Side-chain changes in a nanobody against a DsrE family protein

The target is a DsrE family protein from Rhodospirillales.

Target sequence: MMRVMGITLADRSFERAHHAFVLAAGALALGREVVLFGGGLSVAALCRDWSSLDDVGLDQMFQSRGVAGFETLRSAIFELGGEVLACEAGMKASGLTQADLCPSVRICGVTTFLERTIDAQILSL

Starting nanobody, numbered sequentially rather than by an antibody scheme: EVQLVESGGGLVQPGGSLRLSCAASGFTFSSYAMSWVRQAPGKGLEWIGVILTSGDLIYNPSLKSLVTISRDNSKNTLYLQMNSLRAEDTATYYCARFRGTDGELSFAENKIWGQGTTVTVSS

Computed backbone of the complex, before any changes:
Amino acid sequence: MMRVMGITLADRSFERAHHAFVLAAGALALGREVVLFGGGLSVAALCRDWSSLDDVGLDQMFQSRGVAGFETLRSAIFELGGEVLACEAGMKASGLTQADLCPSVRICGVTTFLERTIDAQILSL
Amino acid sequence: EVQLVESGGGLVQPGGSLRLSCAASGFTFSSYAMSWVRQAPGKGLEWIGVILTSGDLIYNPSLKSLVTISRDNSKNTLYLQMNSLRAEDTATYYCARFRGTDGELSFAENKIWGQGTTVTVSS
């Protein structure tokens, strides 16, 4: 029986968010349950418009070299049944509301993430 | 009742090609992301790739040049084309269904697996 994978993000790094999505999609494809939490300014990675992330130009370079793009990876996480959480404090700090987020993203506090990931494998990026 | 049935496995020579099929029934096939995974003897599961409802593909980077995933929604069938097969590709291959595109969030369930089809790559 596979453990839940909990993944946290904390900043506006495109590369860290992209890698977190790769890990999440891979774990989901293997049948693991995944809870992904965007803390702090990383809530920007969970917005419909993610252009505020640092170094977003890497997305085009990645795709030109056969690496899955940011949008494709996010779509995979949602379609594979990943649970995606945006930190309420991070949303406030960024001046964002639910309307800015991808439809499936739920706003919650860090305690919700911690409760959902008791005994989980935790990855912090 | 949701069912996934893999077929097309068998013995193949190194360098050969093989196409696996996954026949789906009991659900609206076109509404679900689908994937292939494999398990070599004595090893853990290795994901191969995912095809989204849009048709977009995500492959395991180490396998991307060797495999092609496709779907035919009119036949409720998922395919895996494998080329340039090597002995290390010997494994049982499984297809899987995931959550649909209806926006419903469920983290408790919803990976449905077939029984698998075995590919043996040997001289």

All structures and outcomes here are computed predictions, with no laboratory measurement behind them.

Problem 1. The starting nanobody is the first parent, the design to beat. Its CDR2 residue I58 rests against target A68, T72 and L73. What does I58N do?

Solution. The modelled interaction gets weaker, and the parent stays. The variant cannot be placed reliably, so its contacts are unknown. A polar amide probably suits this largely nonpolar patch poorly.

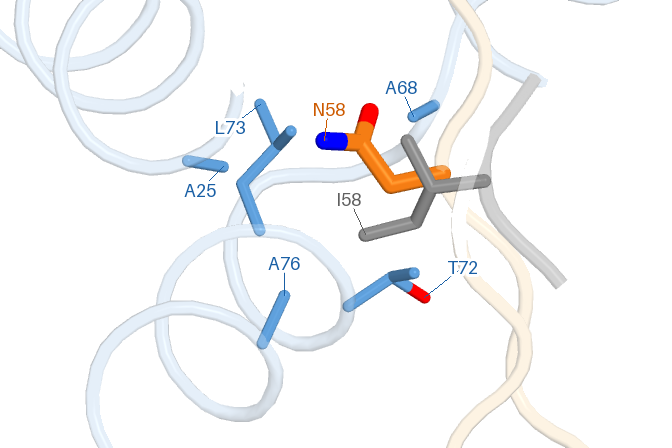
I58N near target A25, A68, T72, L73 and A76, with the old side chain gray, the new one orange and target residues blue. Each close-up shows one of several predicted models, with close polar atoms joined by dashes; some don't hold up in repeat predictions, and the text doesn't count them.

Problem 2. In CDR3, F107 lies against target G82 and E83. What happens when F107Y adds a hydroxyl to the ring?

Solution. The modelled interaction is about as strong as before, so F107 remains. The tyrosine meets target E33 instead, apparently trading one set of contacts for another of similar value.

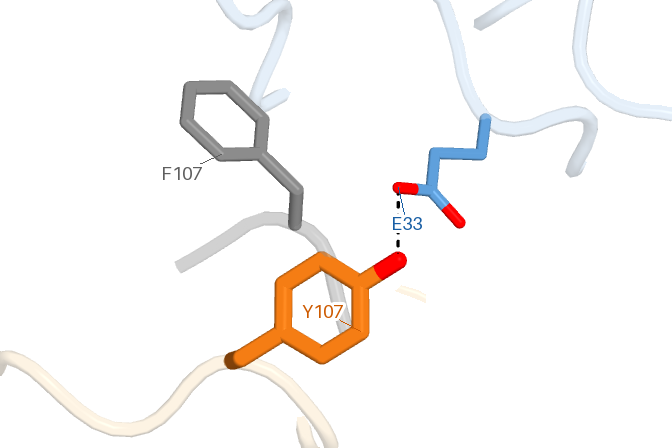
F107Y beside target E33, with the old binder laid onto the new pose.

Problem 3. CDR3 residue S106 only grazes target G81. Does the extra methyl group of S106T matter?

Solution. Predicted strength is essentially unchanged, and serine stays. The threonine makes no consistent contact with the target, which may leave the methyl group little to contribute.

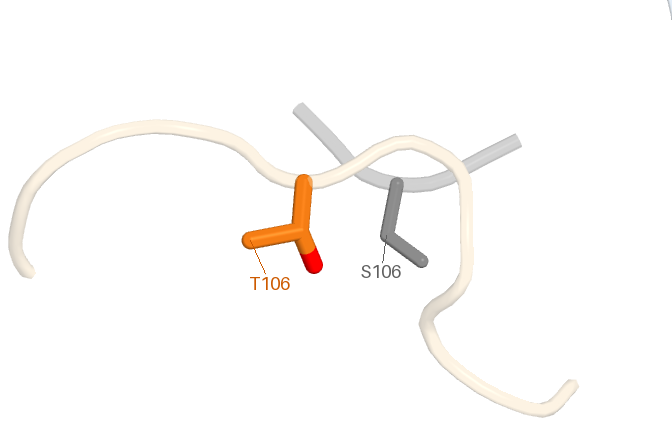
S106T, with no target residue close enough to be drawn.

Problem 4. K111, in CDR3, sits against target G31. How does K111I, which replaces a flexible, charged side chain with a branched, nonpolar one, fare?

Solution. The modelled interaction gets much stronger, and this variant becomes the parent. I111 still touches G31, while binder F107 gains target L28, G31 and R32 and leaves E83. Binder T101 loses its contact with target E79. Isoleucine may help both by removing a charge from the interface and by letting the F107 ring settle more snugly.

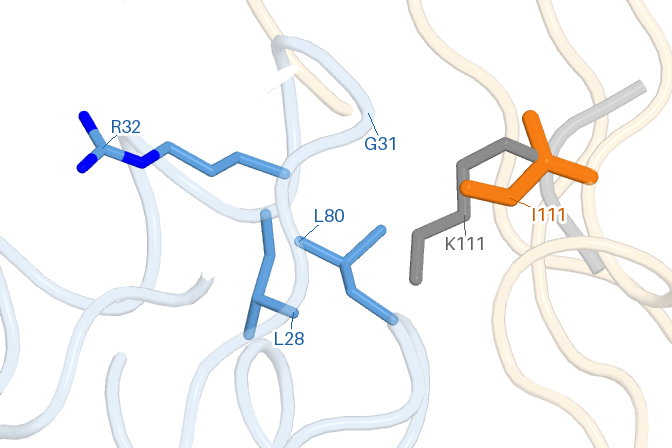
K111I with target L28, G31, R32 and L80.

Problem 5. The small CDR1 residue A33 lightly touches target E79 and L80. What follows from A33R, which brings a long, positive side chain?

Solution. A much weaker modelled interaction follows, and the change is dropped. No dependable bound arrangement emerges. Arginine might pair with a glutamate in principle, but there is probably too little room here.

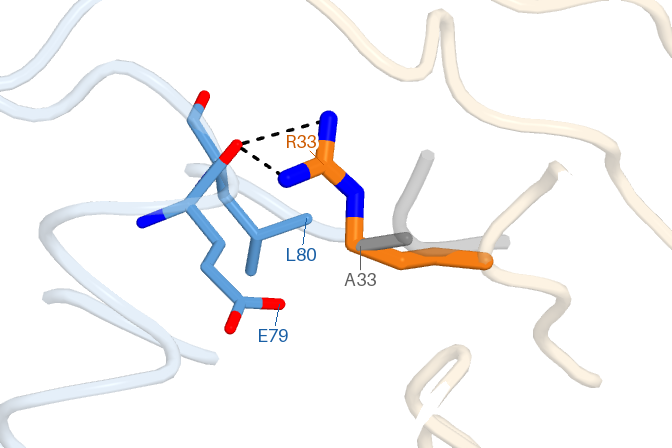
A33R with target E79 and L80.

Problem 6. T53, in CDR2, lies against target E79 and hydrogen-bonds to it through both backbone and side chain. What is the effect of T53Y?

Solution. This step weakens the modelled interaction, so T53 stays. Tyrosine keeps the contact and the backbone bond but loses the side-chain bond. That loss seems to outweigh new contacts of binder V37 with target L30 and binder V50 with target A29.

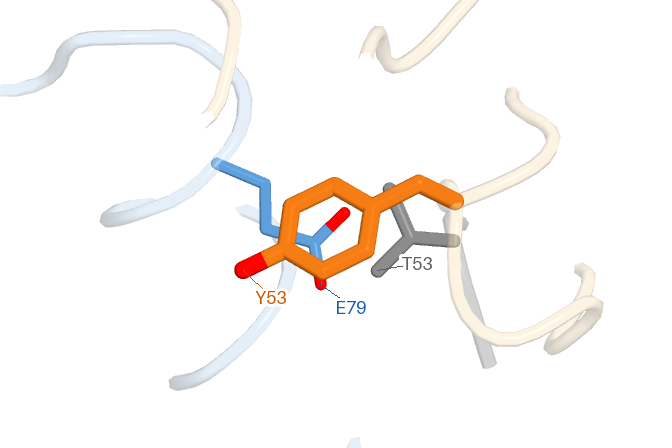
T53Y beside target E79.

Problem 7. G100, in CDR3, has no lasting contact with the target. What does G100P do?

Solution. The modelled interaction becomes far stronger, and P100 joins I111 in the parent. Proline only brushes target F78, E79 and G81, while binder D56 now touches and hydrogen-bonds to target T72. Glycine allows many backbone shapes and proline few, so the gain plausibly comes from holding the loop in a shape that fits.

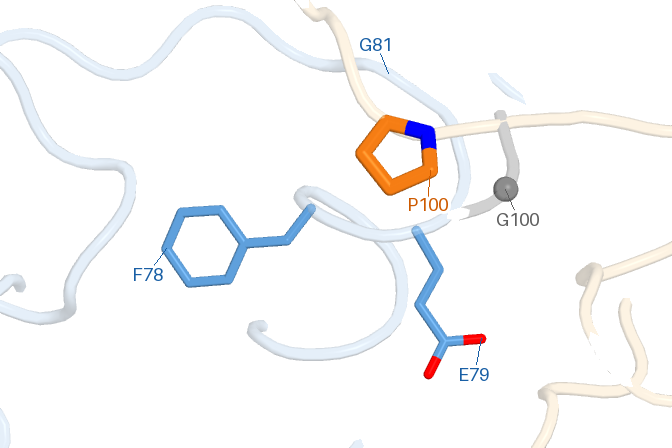
G100P with target F78, E79 and G81, the old binder laid onto the new pose.

Problem 8. Binder P100 now skims target F78, E79 and G81. How does the larger, polar ring of P100H compare?

Solution. With histidine the modelled interaction is weaker, and proline is retained. H100 makes similarly faint contacts, with target F78, E79 and S104. This suggests that backbone restraint matters more here than side-chain reach.

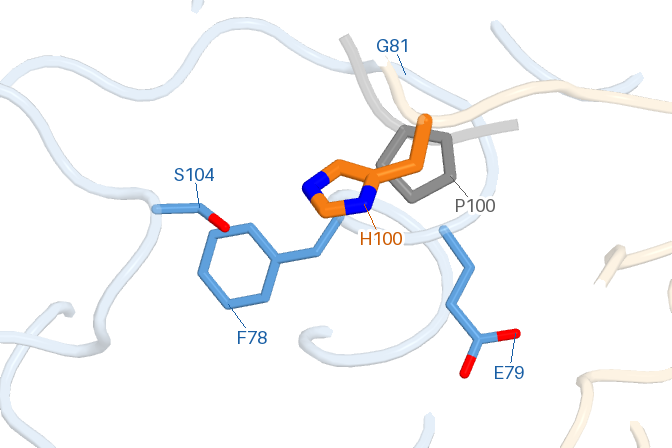
P100H with target F78, E79, G81 and S104.

Problem 9. Binder I58 covers target A68, T72 and L73. What happens with I58T, which keeps the branching in a smaller, more polar side chain?

Solution. The modelled interaction weakens, leaving the parent as it is. Threonine hardly reaches those residues, and binder D56 loses its contact and hydrogen bond with target T72. As with asparagine, the likely cost is lost nonpolar surface.

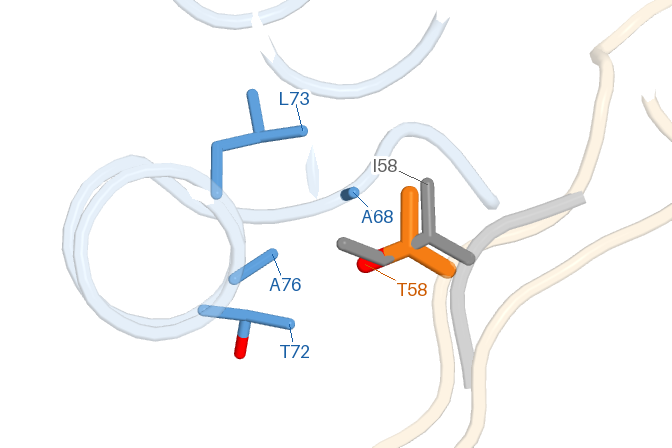
I58T with target A68, T72, L73 and A76.

Problem 10. I58L puts an isomer of the binder's isoleucine at the same patch of target A68, T72 and L73. What is the result?

Solution. The modelled interaction holds roughly level, and I58 stays. Leucine sits against target T72 and L73, though not A68. Together, the changes at this position suggest that nonpolar bulk matters more than exact shape.

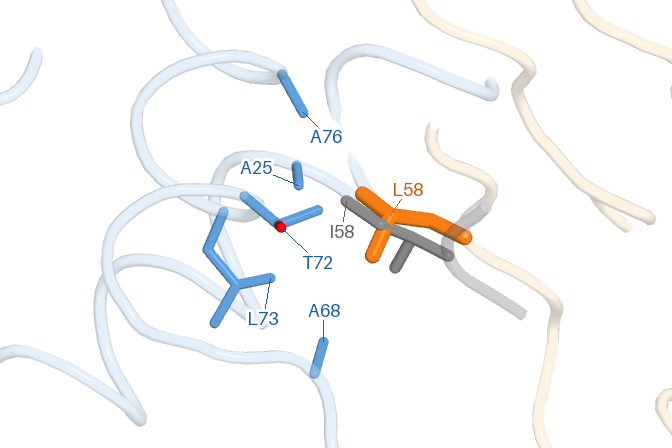
I58L with target A25, A68, T72, L73 and A76.

Problem 11. In the current parent, F107 nestles against target L28, G31, R32, E33 and G81. How does F107M, nonpolar but flexible, fare?

Solution. The modelled interaction gets far weaker, so F107 is kept. Methionine holds on to target G31, R32 and E33 but misses L28 and G81. Binder F98 also loses target L28 and binder I58 loses target A68, although binder T101 gains target G81. A broad, rigid ring probably fills this site in a way that a thin chain cannot.

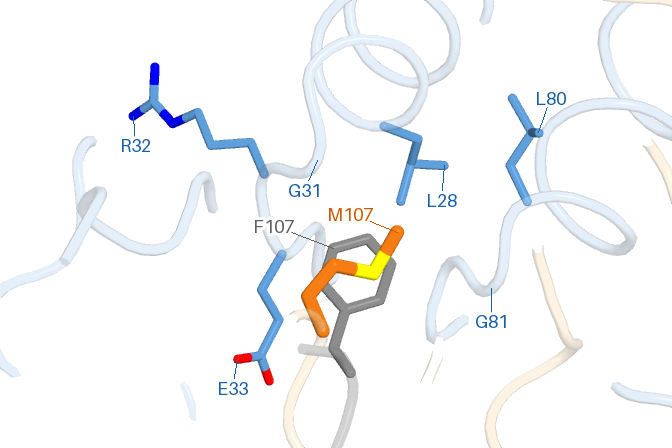
F107M with target L28, G31, R32, E33, L80 and G81.

Problem 12. S35, in CDR1, just reaches target A29. What does the larger amide of S35N do?

Solution. It makes the modelled interaction much weaker and is not carried forward. N35 still only grazes A29, while binder F98 gains target G31 and binder V50 loses target L80. The amide may disturb neighbouring side chains, but these small shifts do not explain so large a loss.

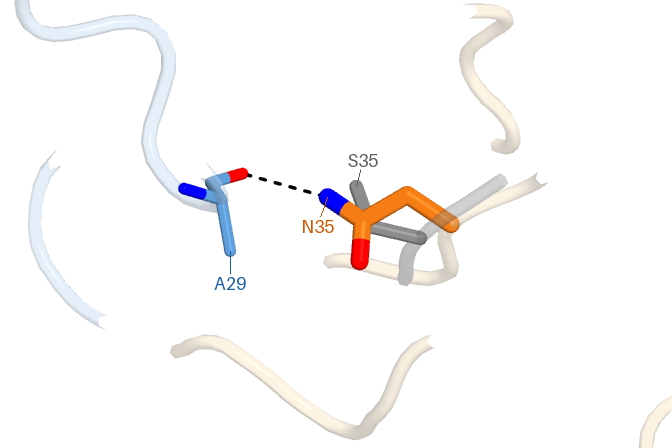
S35N beside target A29.

Problem 13. CDR3 residue F98 presses against target L28, A29 and L80. What happens with the smaller, nonaromatic side chain of F98L?

Solution. The result is a weaker modelled interaction, and F98 remains. Leucine keeps target A29 and L80 but not L28. The hydrogen bonds from binder D56 and K64 to target T72 and G66, respectively, disappear, as does the contact of binder F107 with target G81. Binder I58 gains target A76 and binder P61 gains target V22. The smaller side chain seems to let the whole interface shift to a poorer fit.

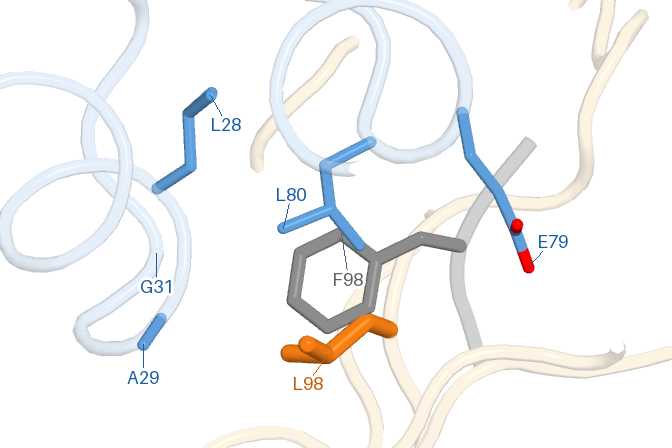
F98L with target L28, A29, G31, E79 and L80.

Problem 14. Binder F107 touches target R32, along with L28, G31, E33 and G81. What comes of placing a negative charge there with F107E?

Solution. The modelled interaction gets weaker, and the parent stands. Glutamate finds no stable partner on the target, not even R32, and binder I58 loses target A68. Losing the ring is the likely cause. The cost may be softened by new backbone hydrogen bonds, from binder R99 to target G81 and binder T101 to target F78, and by closer contact of binder P100 with target E79.

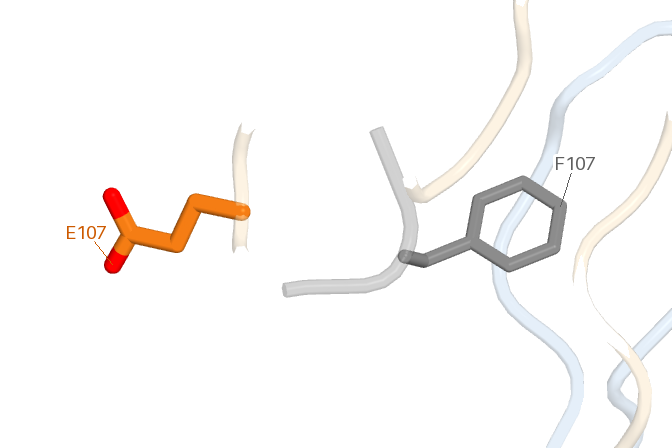
F107E, with the old binder laid onto the new pose and no target residue close enough to be drawn.

Problem 15. Binder T53 holds target E79 through backbone and side-chain hydrogen bonds. How does T53H compare?

Solution. There is little difference in the modelled interaction, so threonine stays. Histidine keeps the contact and both kinds of bond to E79, although binder D56 lets go of target T72. Set beside tyrosine, this suggests that a ring is tolerated if the side-chain bond survives.

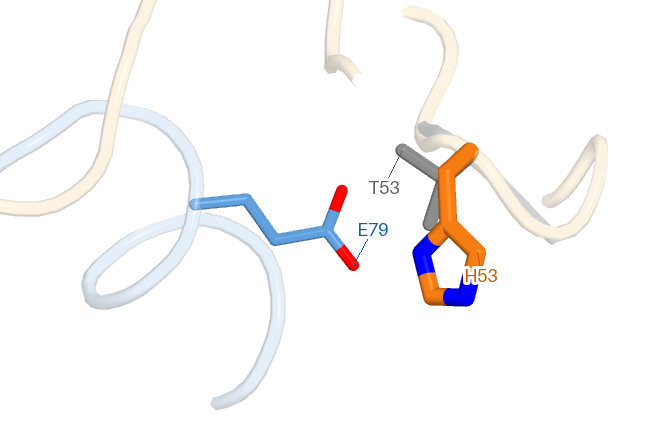
T53H beside target E79.

Problem 16. Binder S35 makes only glancing contact with target A29. What does the carboxylate of S35D do?

Solution. The modelled interaction gets stronger, and D35 is kept. Aspartate sits more firmly against A29, which may contribute. Size alone cannot be the reason, since the similarly sized asparagine fares so poorly. Charge or hydrogen-bonding pattern may separate them, but the contacts do not show how.

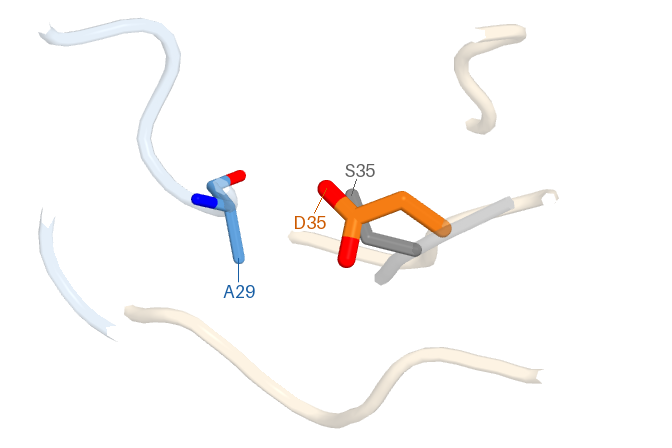
S35D beside target A29.

The best design overall carries K111I, G100P and S35D, and its modelled interaction is much stronger than that of the starting nanobody.

Final sequence: EVQLVESGGGLVQPGGSLRLSCAASGFTFSSYAMDWVRQAPGKGLEWIGVILTSGDLIYNPSLKSLVTISRDNSKNTLYLQMNSLRAEDTATYYCARFRPTDGELSFAENIIWGQGTTVTVSS

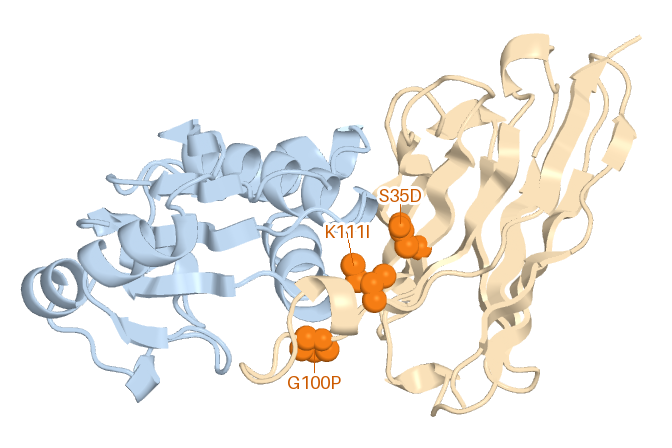
The whole final complex, with the target pale blue, the binder pale orange and the side chains that differ from the start as orange spheres.

Against this target, the predictions favor a largely nonpolar binding face. Binder F98 covers target L28, A29 and L80, and binder F107 spans target L28, G31 to E33 and G81. Both positions do best with an aromatic ring. Binder position 58 prefers isoleucine or leucine against target T72 and L73, and position 111 prefers isoleucine to lysine beside target G31. Binder W47, V50 and L52 add contacts along the target's helices, though no step varies them.

Among polar contacts, the predictions favor a side chain at binder position 53 that hydrogen-bonds to target E79, as threonine and histidine do. Binder D56 and K64 add bonds to target T72 and the backbone of target G66. Proline is favored at binder position 100, probably for loop shape, and aspartate at 35. The binder choices predicted to be worth avoiding are arginine at 33, asparagine at 35, tyrosine at 53, small polar residues at 58, and loss of the ring at 98 or 107.